The starting design was a 92-residue minibinder that laid its β-strands against the helices and loops of an Rv3235 family protein from Acaricomes phytoseiuli. Every structure and binding outcome described here was predicted by computer, and none was measured.

Target: MSVRSIDRPQDSQTAPLPGSCPTPITFPESLEKLKAERAMVSRISAAIGRAAMEVLAGSRAAEGLRGLLAAQPLDALSARAELIRRARLAGGGDLLHTSYRSARVGSAHPCCVCPGVYEVSVVIREANRCRALALRLEEQGGTWKVTALLIG

Starting design: GTSQEVDLPDYDVEAELFRNEKSDGSPYLNVLWEFERKSDGADALAQAKIDLDEPEKTGELTVYLPDGEVVEFLAEYNPETGKLKLTKIPKN

The two are predicted to dock like this:
């Protein structure tokens, strides 16, 4: 309900809270549009999180993620997978290998940090702990690319 | 994801479609594809945008297949069926 005039006598008995301010909005406000974008970013992030854990476990090649990952995060993921593989072959890797094999995506938590940019926390559930992947997704011409990936 | 017919007989392909709007309200789809090689399960992910306010509801995607081949497709969306058709774009 819109009140046309706050100056009308007798309607104002309570002072407005200090700092009650309109929130200026500089990009589209459609709640349905925001929900759809967040859902898409969440699904893309979950798919990439699953695939990234499979790369670390040695069951997927990183090359298949080139369509969604920028070169730097793709190369970093490949390098990390190689370190894990070498640690496993050096005889210390049974527990480490089992941990990555048991990993599952639990949830994805997108946060829009500016128009066309999301930071997403993807929760990974392992046999005896949870960890997070941190992704940065950036829109490029209506599609989304992971420009940063950190593995906790 | 929904199974998709494509002229890559060595792959199973699935698509997931997301409806969005541009800042001016124009509707579009983002589509995420997974191309999974039948022989060993190796996969590739690809995506495209399809503008829904155009007479031709098409988009283009580039797929980096596990064998190193790069393939480009034209995606055509049929609003009557809700399905996509992928047609290879020749490299020449």
């Amino acid at each position: 309900m819109s009140v046309r005039s706050i100056d009308r006598p007798q309607d104002s008995q309570t002072a407005p809270l200090p700092g009650s301010c309109p929130t200026p909005i500089t990009f589209p406000e459609s709640l349905e549009k925001l929900k759809a974008e967040r859902a898409m970013v969440s699904r893309i992030s979950a798919a990439i999180g699953r695939a990234a854990m499979e790369v670390l476990a040695g069951s997927r090649a990183a090359e298949g993620l080139r369509g969604l990952l920028a070169a730097q995060p793709l190369d970093a993921l490949s390098a990390r997978a190689e370190l894990i593989r070498r640690a496993r072959l050096a005889g210390g890797g049974d527990l480490l290998h089992t941990s990555y094999r048991s990993a599952r995506v639990g949830s994805a938590h997108p946060c829009c940090v500016c128009p066309g940019v999301y930071e997403v926390s993807v929760v990974i559930r392992e046999a005896n702990r949870c960890r997070a992947l941190a992704l940065r997704l950036e829109e490029q011409g209506g599609t989304w690319k992971v420009t940063a990936l950190l593995i906790g | 994801g929904t199974s998709q017919e494509v002229d890559l007989p060595d792959y199973d392909v699935e698509a997931e479609l997301f409806r969005n709007e541009k800042s001016d309200g124009s509707p579009y789809l983002n589509v995420l594809w997974e191309f999974e090689r039948k022989s060993d399960g190796a996969d590739a992910l690809a995506q495209a945008k399809i503008d829904l306010d155009e007479p031709e509801k098409t988009g283009e995607l580039t797929v980096y297949l596990p064998d190193g081949e790069v393939v480009e497709f034209l995606a055509e969306y049929n609003p009557e069926t809700g399905k996509l058709k992928l047609t290879k774009i020749p490299k020449n």

On the binder's second strand, Glu16 formed a salt bridge with target Arg43, and Phe18 lay against Met40 and Arg43. On the third, Asn30 hydrogen-bonded to the backbone of target Gly142, while Glu34 paired with Arg50 and Arg60. The fourth supplied Leu45, which met target Leu65 and Leu68, and Gln47, which hydrogen-bonded to the backbone of Trp144. From the fifth, Tyr64 covered target Arg66 and Gly67. Each step was compared with the baseline, the best design up to that point.

The first step, N30M+Y64L, was expected to reduce affinity. Met30 reached target Met40, Ile44 and Thr143, but could not make the asparagine's hydrogen bond to Gly142. Leu64 touched target Glu63 instead of Arg66 and Gly67. Either loss could have been responsible, and the pair was dropped.

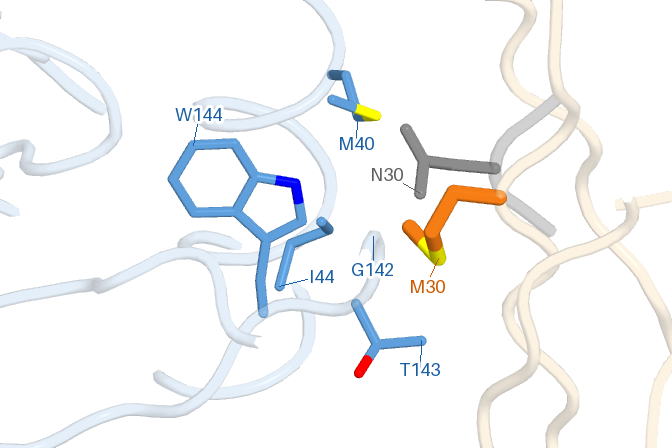
N30M near target Met40, Ile44 and Gly142, with the old side chain in gray, the new one in orange and target residues in blue. Dashes in these pictures mark polar contacts in a single prediction; the discussion ignores those that don't recur across predictions.

With L45Q+Q47R, computed binding went down sharply. The variant could not be placed reliably on the target, so its contacts were unknown. Putting an amide among target leucines and replacing a hydrogen-bonding glutamine with a longer, charged residue were both plausible causes.

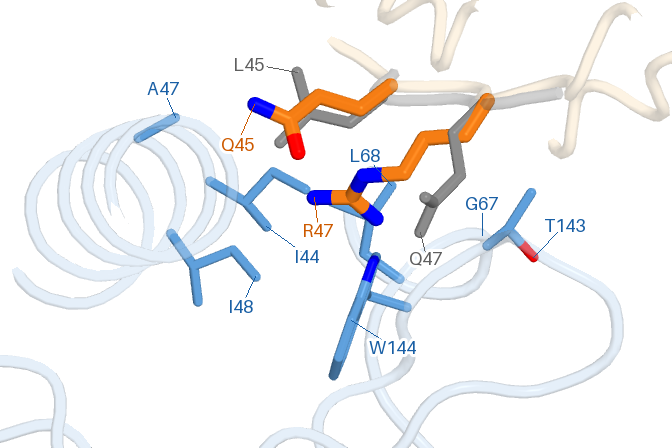
L45Q+Q47R laid onto the earlier design's pose, near target Ala47, Leu68, Thr143 and Trp144.

E60K was expected to enhance affinity, and it became the baseline. Neither glutamate nor lysine at this fifth-strand position kept a steady contact with the target, so the contacts did not explain the gain.

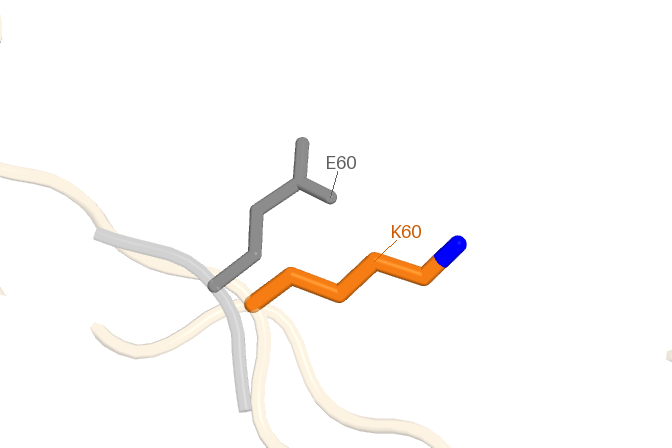
E60K, with no target residue close enough to be drawn.

For F18V+N30L, the predicted effect was negative. The small Val18 still met target Met40 but no longer reached Arg43. Leu30 rested against Met40 and Thr143, with no polar group to offer Gly142. Lost ring surface, the missing hydrogen bond or both may have mattered.

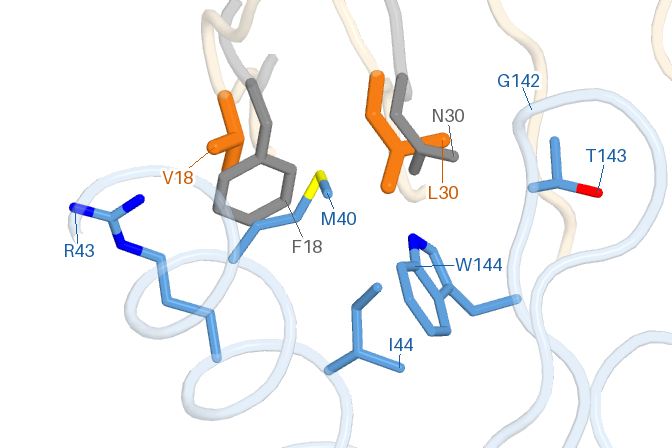
F18V+N30L beside target Met40, Arg43, Gly142 and Thr143.

Y28F was predicted to be tolerated, with essentially no change in binding, and was not carried forward. On the third strand, Tyr28 had only grazed target Glu139 and Gly142, and phenylalanine still grazed Gly142. The hydroxyl apparently contributed little.

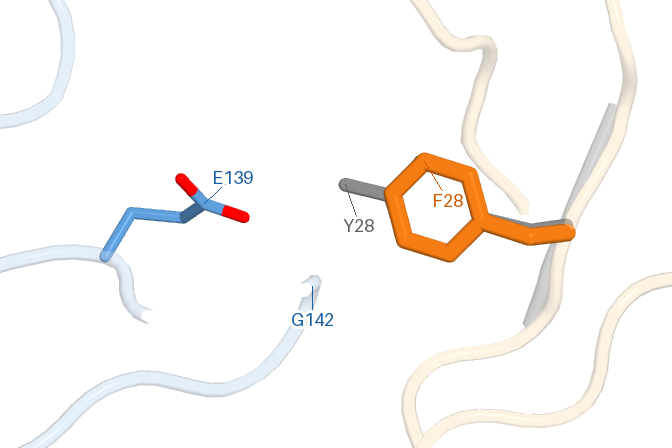
Y28F beside target Glu139 and Gly142.

Q47Y was predicted to be highly damaging. The ring lay against target Leu68, Thr143 and Trp144, but the hydrogen bond to the Trp144 backbone disappeared, as did the one from binder Asn30 to Gly142. The inference was that added bulk could not replace an amide positioned to satisfy the target's backbone.

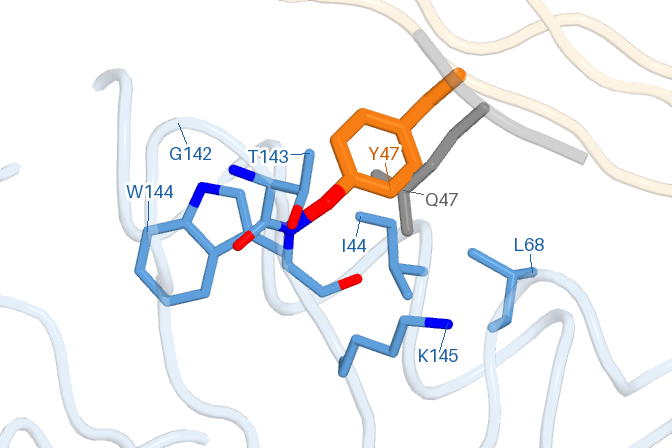
Q47Y among target Leu68, Gly142, Thr143 and Trp144.

The next change, L45R, was expected to hurt considerably. Leucine had nestled against target Ala47, Leu65 and Leu68. Arginine kept the backbone hydrogen bond to Gly64 but, of those nonpolar partners, retained only Leu68. A salt bridge that the baseline made between binder Glu21 and target Lys33 also vanished. A charged group probably suited this hydrophobic patch poorly, especially with target Arg60 nearby.

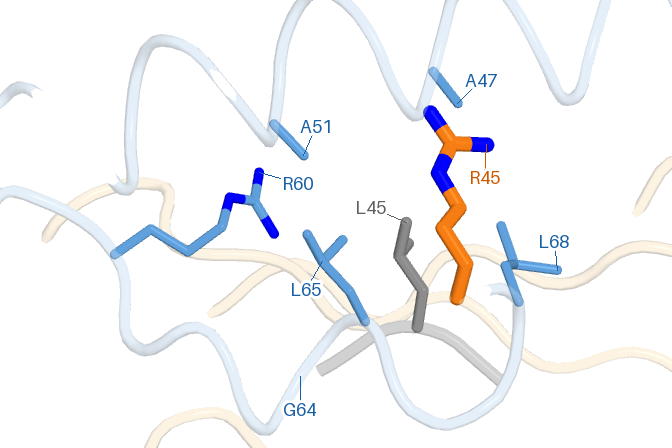
L45R among target Ala47, Arg60, Gly64, Leu65 and Leu68.

Computed binding fell steeply with Y64Q. Glutamine left target Arg66 and Gly67 and hydrogen-bonded to the backbone of Gly64, and the binder shifted. Its Phe18 lost target Arg43 and its Glu21 lost Lys33, although Tyr28 gained a hydrogen bond to Glu139. Glycine leaves the backbone exposed, and a flat ring lying over Gly67 may have helped fix the binder's position.

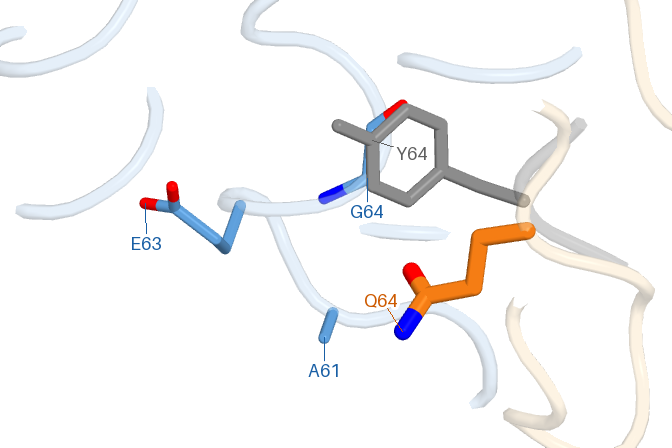
Y64Q near target Ala61, Glu63 and Gly64, with the old binder laid onto the new pose.

Y64N was also expected to reduce affinity, though less severely. Asparagine touched target Arg66 but not Gly67. The neighbouring strand loosened too: binder Ala44 lost contact with target Gly64, and Leu45 lost its backbone hydrogen bond to that residue. Like the leucine and glutamine variants, this suggested that the ring's breadth mattered.

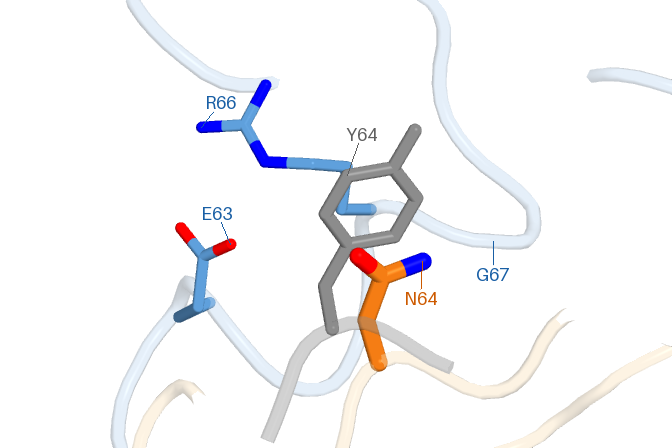
Y64N beside target Glu63, Arg66 and Gly67.

The predicted effect of E16S+A46K was strongly negative. Ser16 made a hydrogen bond to target Arg43 in place of the salt bridge. Ala46 had just brushed target Leu68, and lysine found no lasting partner. The binder moved, separating its Phe18 from Arg43 and its Glu21 from Lys33. Which change caused the shift could not be determined.

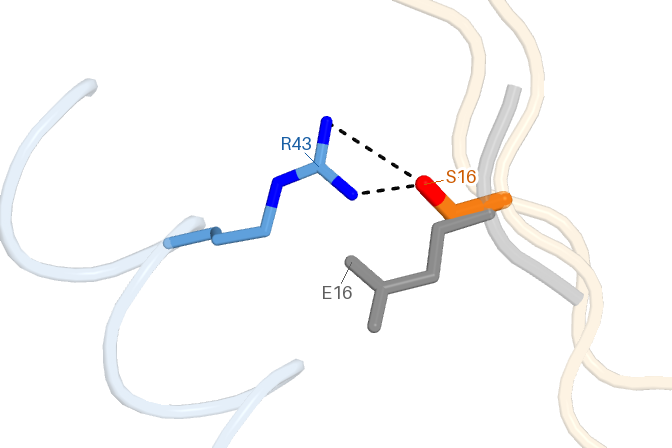
E16S beside target Arg43, with the old binder laid onto the new pose.

E21H+E34Q was expected to hurt. His21 only skimmed target Lys33, and Gln34 had no steady contact where glutamate had paired with target Arg60. Each change removed an acid facing a basic residue, which offered a likely explanation without showing which loss mattered more.

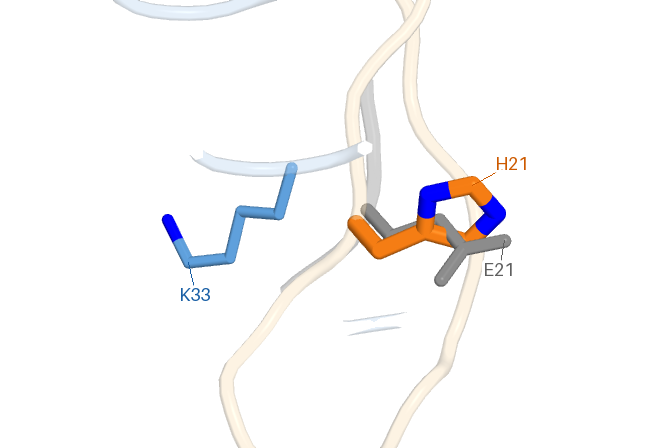
E21H beside target Lys33.

E16D+A44Q was predicted to be advantageous, and both changes entered the baseline. The shorter Asp16 kept the salt bridge with target Arg43. Alanine had sat against target Gly64, whereas Gln44 lightly touched Arg60, Gly64 and Leu65. Binder Leu32 gained contact with Arg43, but Glu21 lost its salt bridge, and Leu45 lost both its backbone hydrogen bond and its contact with Leu65. These contacts gave no clear reason for the gain, and neither change could be credited alone.

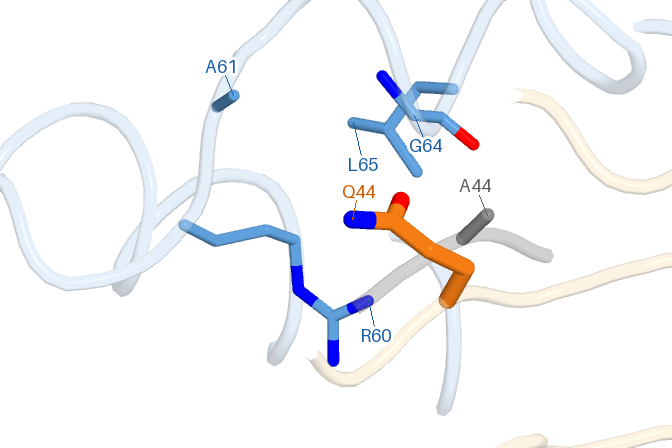
A44Q near target Arg60, Ala61, Gly64 and Leu65.

Computed binding went down with N20D. The second-strand asparagine had been in light contact with target Lys33, Ala36, Glu37 and Met40. Aspartate was similar in size but brought a negative charge close to Glu37, so repulsion was the likely cause.

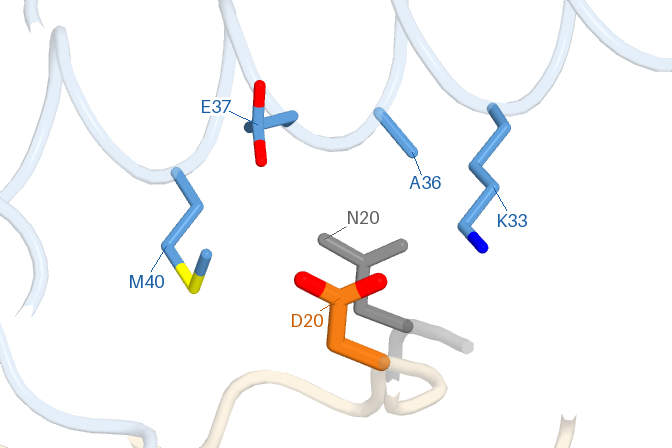
N20D near target Lys33, Ala36, Glu37 and Met40.

F18Y was expected to reduce affinity greatly. Phenylalanine had lain against target Ala39, Met40 and Arg43, while tyrosine gave up Arg43 and reached Ala36. New hydrogen bonds from binder Tyr28 to target Glu139 and from binder Gln44 to target Arg60 did not compensate. The hydroxyl may have displaced the ring on this largely nonpolar helix face. Valine, too, had lost Arg43.

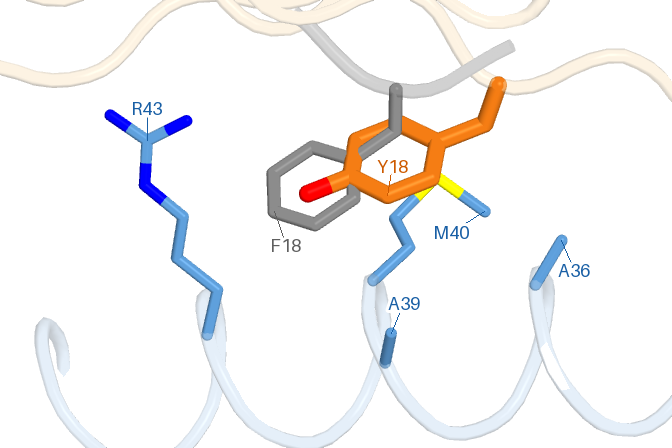
F18Y against target Ala36, Ala39, Met40 and Arg43.

D16I was expected to help, and it was kept. Isoleucine gave up the salt bridge and made only glancing contact with target Arg43. Elsewhere, binder Glu21 recovered its salt bridge with Lys33, Leu45 regained its backbone hydrogen bond to Gly64, and Tyr28 settled against Gly142, although a few other contacts were lost. Isoleucine favors β-strands and may have steadied this one. The result also suggested that salt-bridge loss alone did not explain the earlier serine variant.

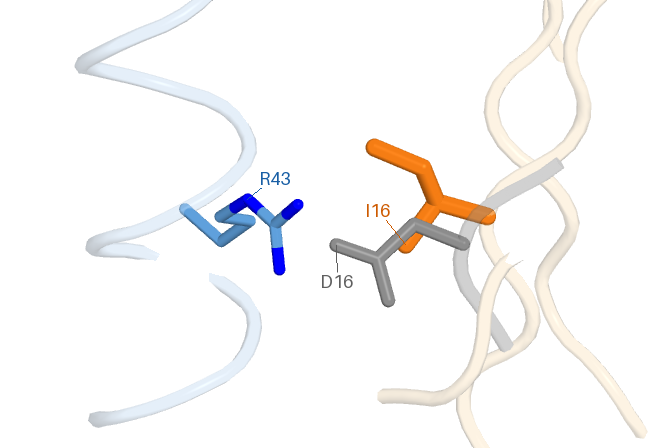
D16I beside target Arg43.

That step produced the best design overall, carrying E16I+A44Q+E60K relative to the start. Its predicted binding was far better than the starting design's, and its interface was modelled with confidence.

Final design: GTSQEVDLPDYDVEAILFRNEKSDGSPYLNVLWEFERKSDGADQLAQAKIDLDEPEKTGKLTVYLPDGEVVEFLAEYNPETGKLKLTKIPKN

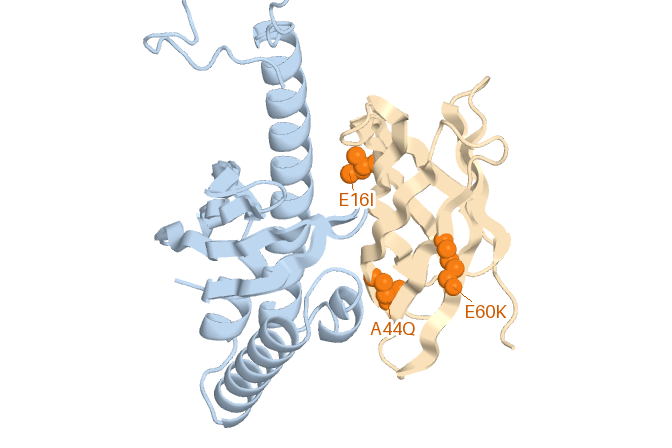
The whole final complex, with the target in pale blue, the binder in pale orange and the side chains that differ from the start as orange spheres.

Taken together, the predictions favored a binder with phenylalanine at position 18 against target Met40 and Arg43, leucine at 45 against Leu65 and Leu68, and a broad tyrosine ring at 64 over Arg66 and Gly67. They also favored amides reaching the target's backbone: Gln47 to Trp144 and, on the evidence of paired changes only, Asn30 to Gly142. Glutamates at binder positions 21 and 34, which finally faced target Lys33 and Arg50, appeared useful, though they were only tested together. Position 16 did better with isoleucine than with aspartate, and lysine at 60 was preferred for reasons the contacts did not show. Glutamine at 44 was supported only as part of a pair, and position 28 accepted either tyrosine or phenylalanine.

The predictions argued against a hydroxyl on the ring at binder position 18, an acid at 20 beside target Glu37, a positive charge at 45, a bulky ring at 47 and smaller, nonaromatic side chains at 64.